User: How does a nanobody hold a site made of greasy helical side chains, exposed backbone and a few charges? The target is a PD(D/E)XK endonuclease domain-containing protein.

Target: MAHETAKVGAVSEQLAVAILMANGWDVNIPVAVEAYDLIAEDPEDKRLKRIQVKTVKVRKDAGNKGQLVIKGVKSSGKVYTEDEAHYLAGLYGTYLFLVPNTGQTEYAAKDATQACKKWRTLTLDKRN

Starting nanobody: QVQLVESGGGSVQAGGSLRLSCVASGDTNLIFLMGWFRQAPGKEREGVAALIPFNGRTYYADSVKGRFTVSLDNAKNTVYLQMNSLKPEDTALYYCAAVGPGVKNVYDPDEYDYWGQGTQVTVSA

Computed backbone of the complex, before any changes:
Amino acid sequence: MAHETAKVGAVSEQLAVAILMANGWDVNIPVAVEAYDLIAEDPEDKRLKRIQVKTVKVRKDAGNKGQLVIKGVKSSGKVYTEDEAHYLAGLYGTYLFLVPNTGQTEYAAKDATQACKKWRTLTLDKRN
Amino acid sequence: QVQLVESGGGSVQAGGSLRLSCVASGDTNLIFLMGWFRQAPGKEREGVAALIPFNGRTYYADSVKGRFTVSLDNAKNTVYLQMNSLKPEDTALYYCAAVGPGVKNVYDPDEYDYWGQGTQVTVSA
């Protein structure tokens, strides 16, 4: 019997695929277990990109309240190396931030406005 | 910023039906999951039903399965709770709530970020 958390997590990955496809990416899901979730052809340069999907965390502590954070680590605590993933793709609502992976433990923006300026942002916008 | 406004509450006799509506506005692109919650006097707020707009997946608490139906009208950014075969124990203040991805328990009110004002449902014996 699947845990409710596991069922919801799978839908989040499906949403990331839908956002990428709506923005012209050709998405492939690997059959074998890999460090990354997806491999997809980027419409800007026609190159294949390895993509790890993450949920954006919003900090709530007083000094950083509202800061958007995307974690660059595996469950083991080790970073995704640049060879393992080109992008960490952060889901924020139905926005997807494509963060270039530089081997950091986390990537941050002070708010959503800065995130949209810092990172390539894809949406599941009905008007597109 | 997401705003949620509930409507459709009222008084009915046991066995009756009501349909609640929740209209979402603002940056609805922030919404991954919409839920209905209720709070009876002296009790904690409890999850009733939820829906993922992206794929239409629905969730129901055991106490309402078969009697309540959650549905979505994407064109109106409106989620509905159709409540049939109402019982006096369904009497509560009903809230609409919404949240982005990453939710672990769809029935946990602490996981939802956006809330409506609530609409009263009263079911008399």

Advisor: It has to cover the nonpolar patches while giving buried polar groups hydrogen-bond partners. All structures and outcomes here are computed, not measured. Numbering is sequential along each chain, with no antibody scheme. Edits are always in the binder, and the parent is the best design so far.

User: The first round is G100E+D113G, in CDR3. G100 has no steady contact, and D113 grazes target K60. What happens?

Advisor: The pair brings a large predicted loss, with no reliable pose. Glutamate may crowd the loop, or glycine at 113 may loosen it.

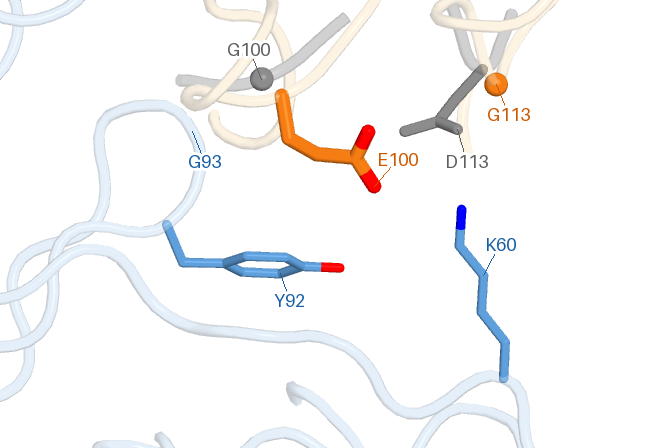
G100E+D113G near target K60, Y92 and G93, with old side chains gray, new ones orange and target residues blue. Throughout, dashed lines are the polar contacts of just the one model drawn; the description keeps to bonds found in a majority of the models.

User: What about L30V+P101A? In CDR1, L30 lies against target Y92 and Y95; P101 meets target L91 and G93.

Advisor: The calculation favors it, making it the parent. V30 keeps only target Y92, A101 meets target V56 and Y92, and binder G100 gains a backbone hydrogen bond to target G93. Removing proline's ring may let CDR3 settle, though neither edit is tested alone.

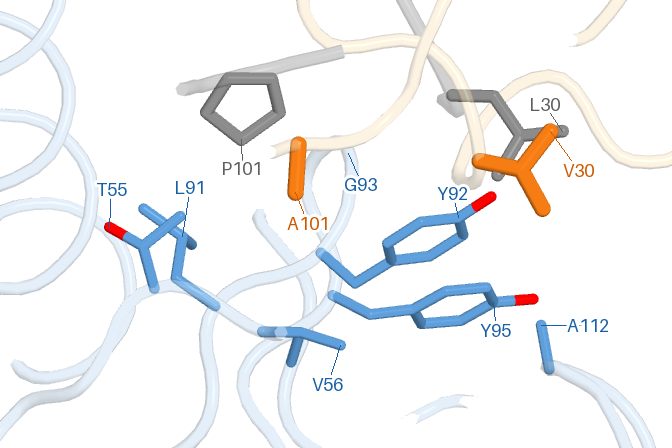
L30V+P101A beside target V56, L91, Y92, G93 and Y95.

User: And I31T+I52R? I31 skims target G93 and T94, while I52, in CDR2, rests on target V11.

Advisor: This is far less likely to bind, by the model, and finds no convincing placement. Arginine plausibly puts a charge against nonpolar surface.

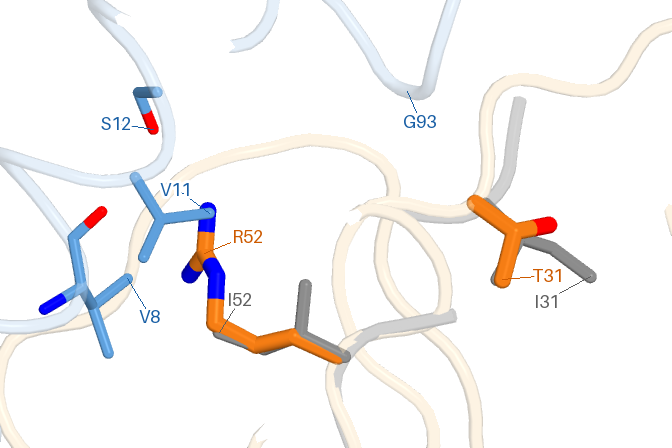
I31T+I52R laid onto the parent's pose, near target V8, V11 and G93.

User: Next is F54M+Y59L, in CDR2. F54 covers target Q14, L15, A18 and L124; Y59 touches target E4.

Advisor: The predicted effect is negative. L59 still meets target E4, but M54 keeps only target L15, and binder A101 loses its contacts. A flexible chain probably covers this patch less well than a ring.

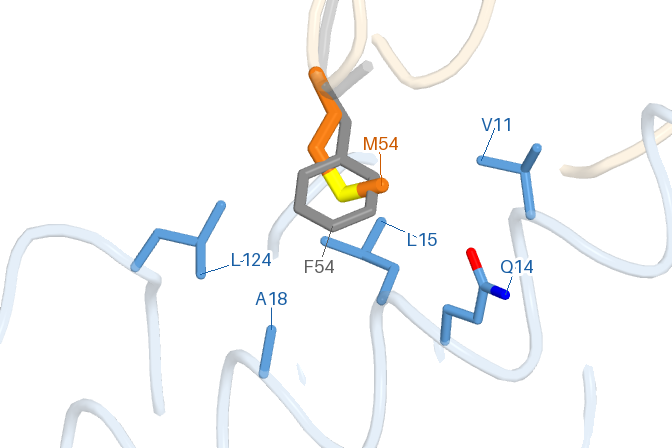
F54M among target Q14, L15, A18 and L124.

User: How about N29V+Y114W? N29 hydrogen-bonds to target T94 through backbone and side chain and leans on target Y95. Y114, in CDR3, hydrogen-bonds to target Y92.

Advisor: The calculation strongly disfavors it, leaving the pose uncertain. Valine lacks the amide and tryptophan the hydroxyl, so lost hydrogen bonds are a likely cause.

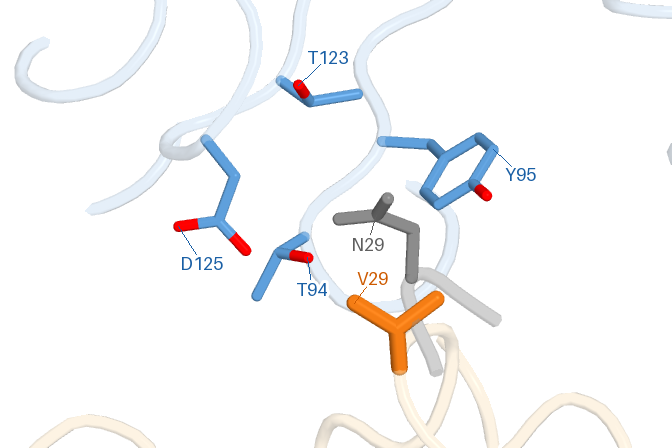
N29V beside target T94 and Y95.

User: N29F+K104D changes the same asparagine, plus a CDR3 lysine that brushes target T5. The result?

Advisor: Another large predicted loss, without a dependable pose. Both nonpolar replacements suggest that position 29 needs its polar side chain, though the charge reversal at 104 could also matter.

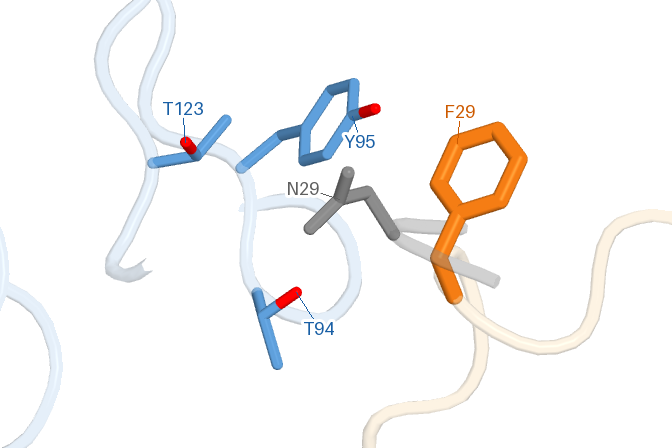
N29F beside target T94 and Y95.

User: Then F32K+V106T? F32, in CDR1, contacts target V8, V11, S12, L15 and G93. V106 just reaches target V8.

Advisor: Binding becomes much less likely, by the model, and no clear pose emerges. Lysine would presumably bury a charge where the ring covers a largely hydrophobic helix face.

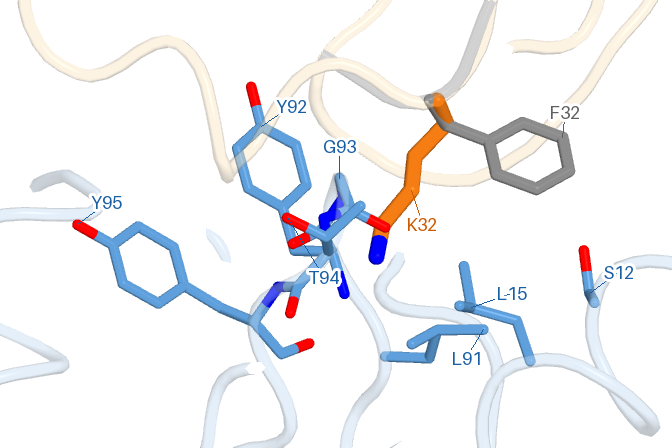
F32K laid onto the parent's pose, near target S12, L15 and G93.

User: What of V30L+R57N? V30 touches target Y92, and R57, in CDR2, sits at the fringe of target K7.

Advisor: It gives a predicted gain and becomes the parent. The restored L30 reaches target Y92 and Y95, N57 grazes target V11, and binder A101 loses target V56. Better coverage of the tyrosines or less repulsion from the lysine could explain it.

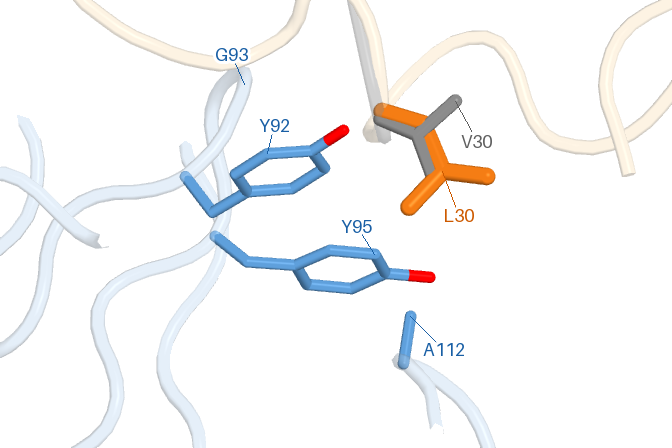
V30L beside target Y92 and Y95.

User: Now F54Q+Y59N. Here F54 lies across target V11, Q14, L15 and A18, and Y59 against target E4 and V8.

Advisor: The predicted effect is strongly negative. Q54 touches target L15 and L124, while N59 hydrogen-bonds to target E4 but loses V8. That bond apparently cannot repay the lost aromatic packing.

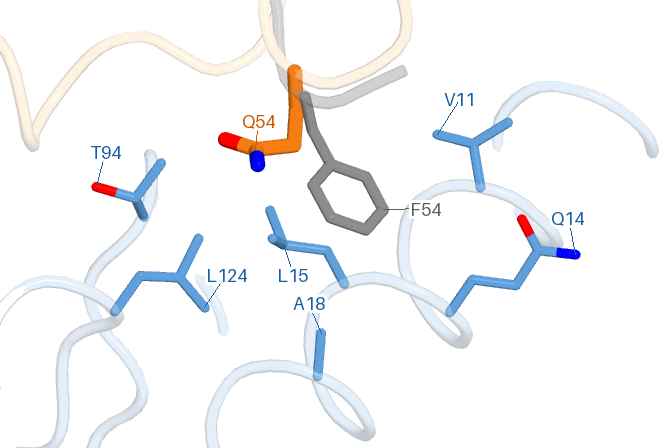
F54Q among target V11, Q14, L15, A18 and L124.

User: And A101L+Y107K, in CDR3? A101 meets target Y92; Y107 lightly contacts target E4.

Advisor: It is heavily disfavored by the calculation. L101 and K107 keep those same contacts, so the contacts don't explain the result.

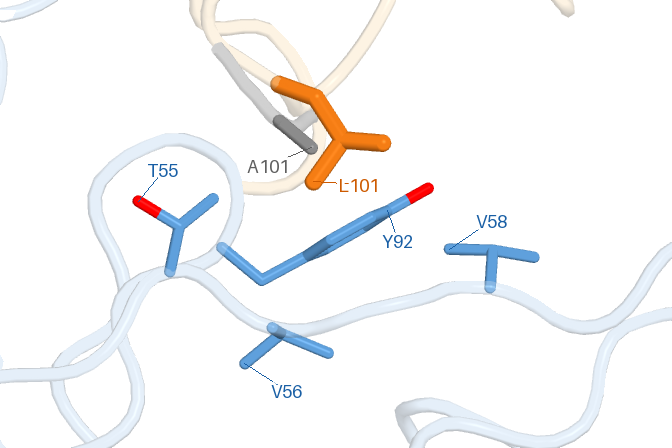
A101L near target V56, V58 and Y92.

User: What does G100L+K104T do? G100 hydrogen-bonds to target G93 and K104 to target T5, both involving backbone.

Advisor: The predicted loss is large, and the binder has no well-defined position. As with G100E, there may be no room for a side chain at 100, although threonine could contribute.

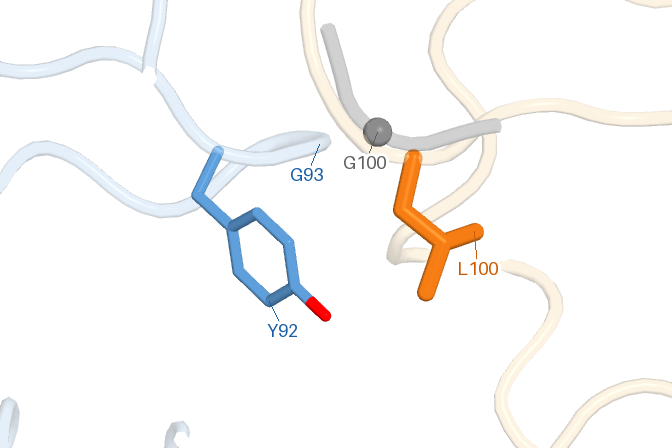
G100L beside target Y92 and G93.

User: Consider D110N+Y112D, also in CDR3. D110 has a backbone hydrogen bond with target K60; Y112 has no lasting target contact.

Advisor: By the model, this is much less likely to bind, with no trustworthy pose. The charge at 110 may matter, or Y112 may support the loop's shape.

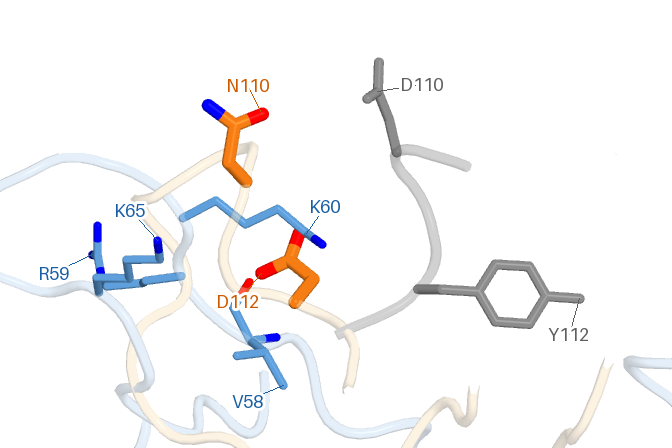
D110N+Y112D laid onto the parent's pose, near target V58, R59 and K60.

User: How does K104Y+D113E fare? K104 has its backbone hydrogen bond with target T5, and D113 now forms a salt bridge with target K60.

Advisor: The predicted effect is positive, so it becomes the parent. Y104 keeps its bond and also nestles against target T5. E113 trades the salt bridge for hydrogen bonding and packing with target Y92. Binder N29 and G102 gain backbone hydrogen bonds with target T94 and V56, respectively. A closer overall fit seems responsible, with the credit undivided.

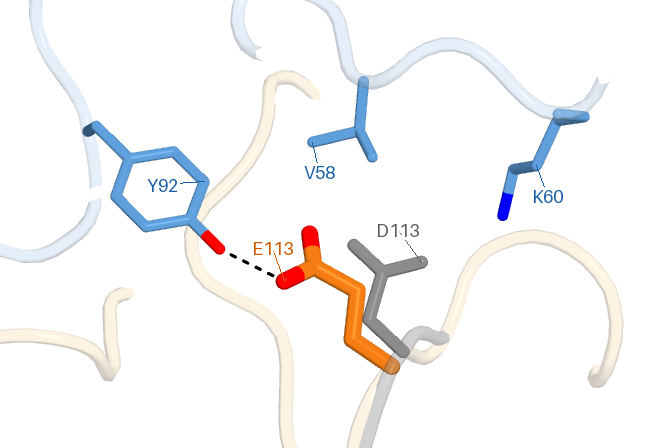
D113E near target V58, K60 and Y92.

User: What about A101P+V103P? A101 sits against target V58 and Y92, and V103 skims target V8.

Advisor: The calculation strongly disfavors it and settles on no firm pose. The starting design accommodates P101, so P103, or the two prolines together, may distort the backbone that pairs with the target.

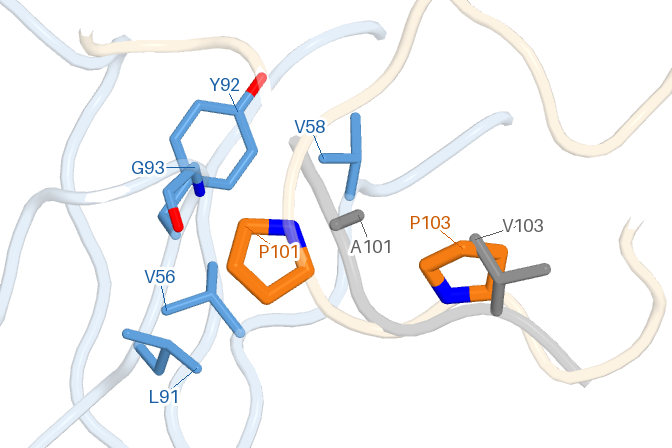
A101P+V103P laid onto the parent's pose, near target V56, V58 and Y92.

User: And F54W+Y104L? F54 spans target Q14, L15, A18 and L124; Y104 bonds to and rests on target T5.

Advisor: Predicted binding is about unchanged, so the parent stays. W54 covers target V11, Q14, L15 and A18, and L104 keeps both interactions with target T5. Each position seems to accept another bulky hydrophobic residue, unless opposite effects cancel.

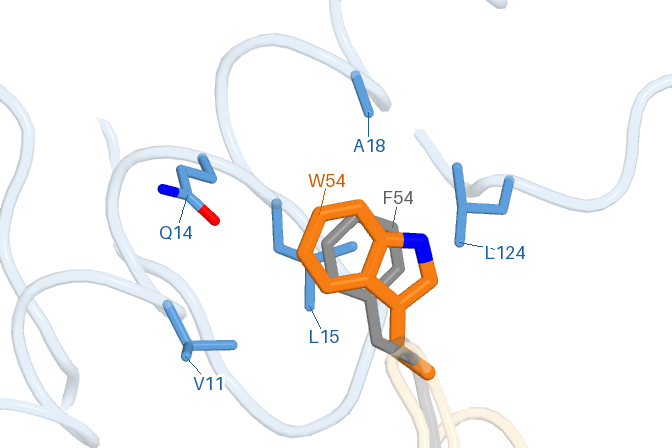
F54W among target V11, Q14, L15, A18 and L124.

User: Which design comes out best overall?

Advisor: The one carrying R57N+P101A+K104Y+D113E. It is far more likely to bind than the start, by the model, and its predicted interface is confident.

Final nanobody: QVQLVESGGGSVQAGGSLRLSCVASGDTNLIFLMGWFRQAPGKEREGVAALIPFNGNTYYADSVKGRFTVSLDNAKNTVYLQMNSLKPEDTALYYCAAVGAGVYNVYDPDEYEYWGQGTQVTVSA

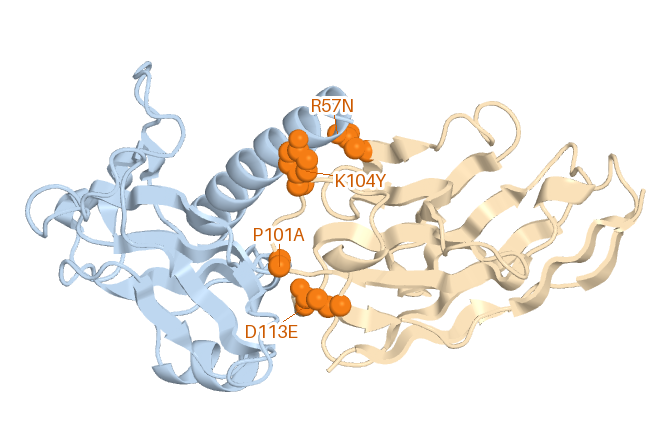
The whole final complex, with the target pale blue, the binder pale orange and side chains that differ from the start as orange spheres.

User: So what does this target want from a binder?

Advisor: The predictions favor nonpolar cover for the target helix around V8, V11 and L15: binder F32, I52, Y59 and an aromatic ring at 54. Along the target's Y92 to Y95 stretch, they favor binder L30 for packing and D27, N29, E113 and Y114 for hydrogen bonds. In CDR3, they favor G100, A101 and G102, small residues that let the backbone approach target G93 and V56, with tyrosine or leucine at 104 against target T5.

They disfavor charges on the hydrophobic patch, nonaromatic residues at 54, nonpolar ones at 29, side chains at 100 and paired prolines in CDR3. Since every round makes two edits, each single-position preference remains an inference.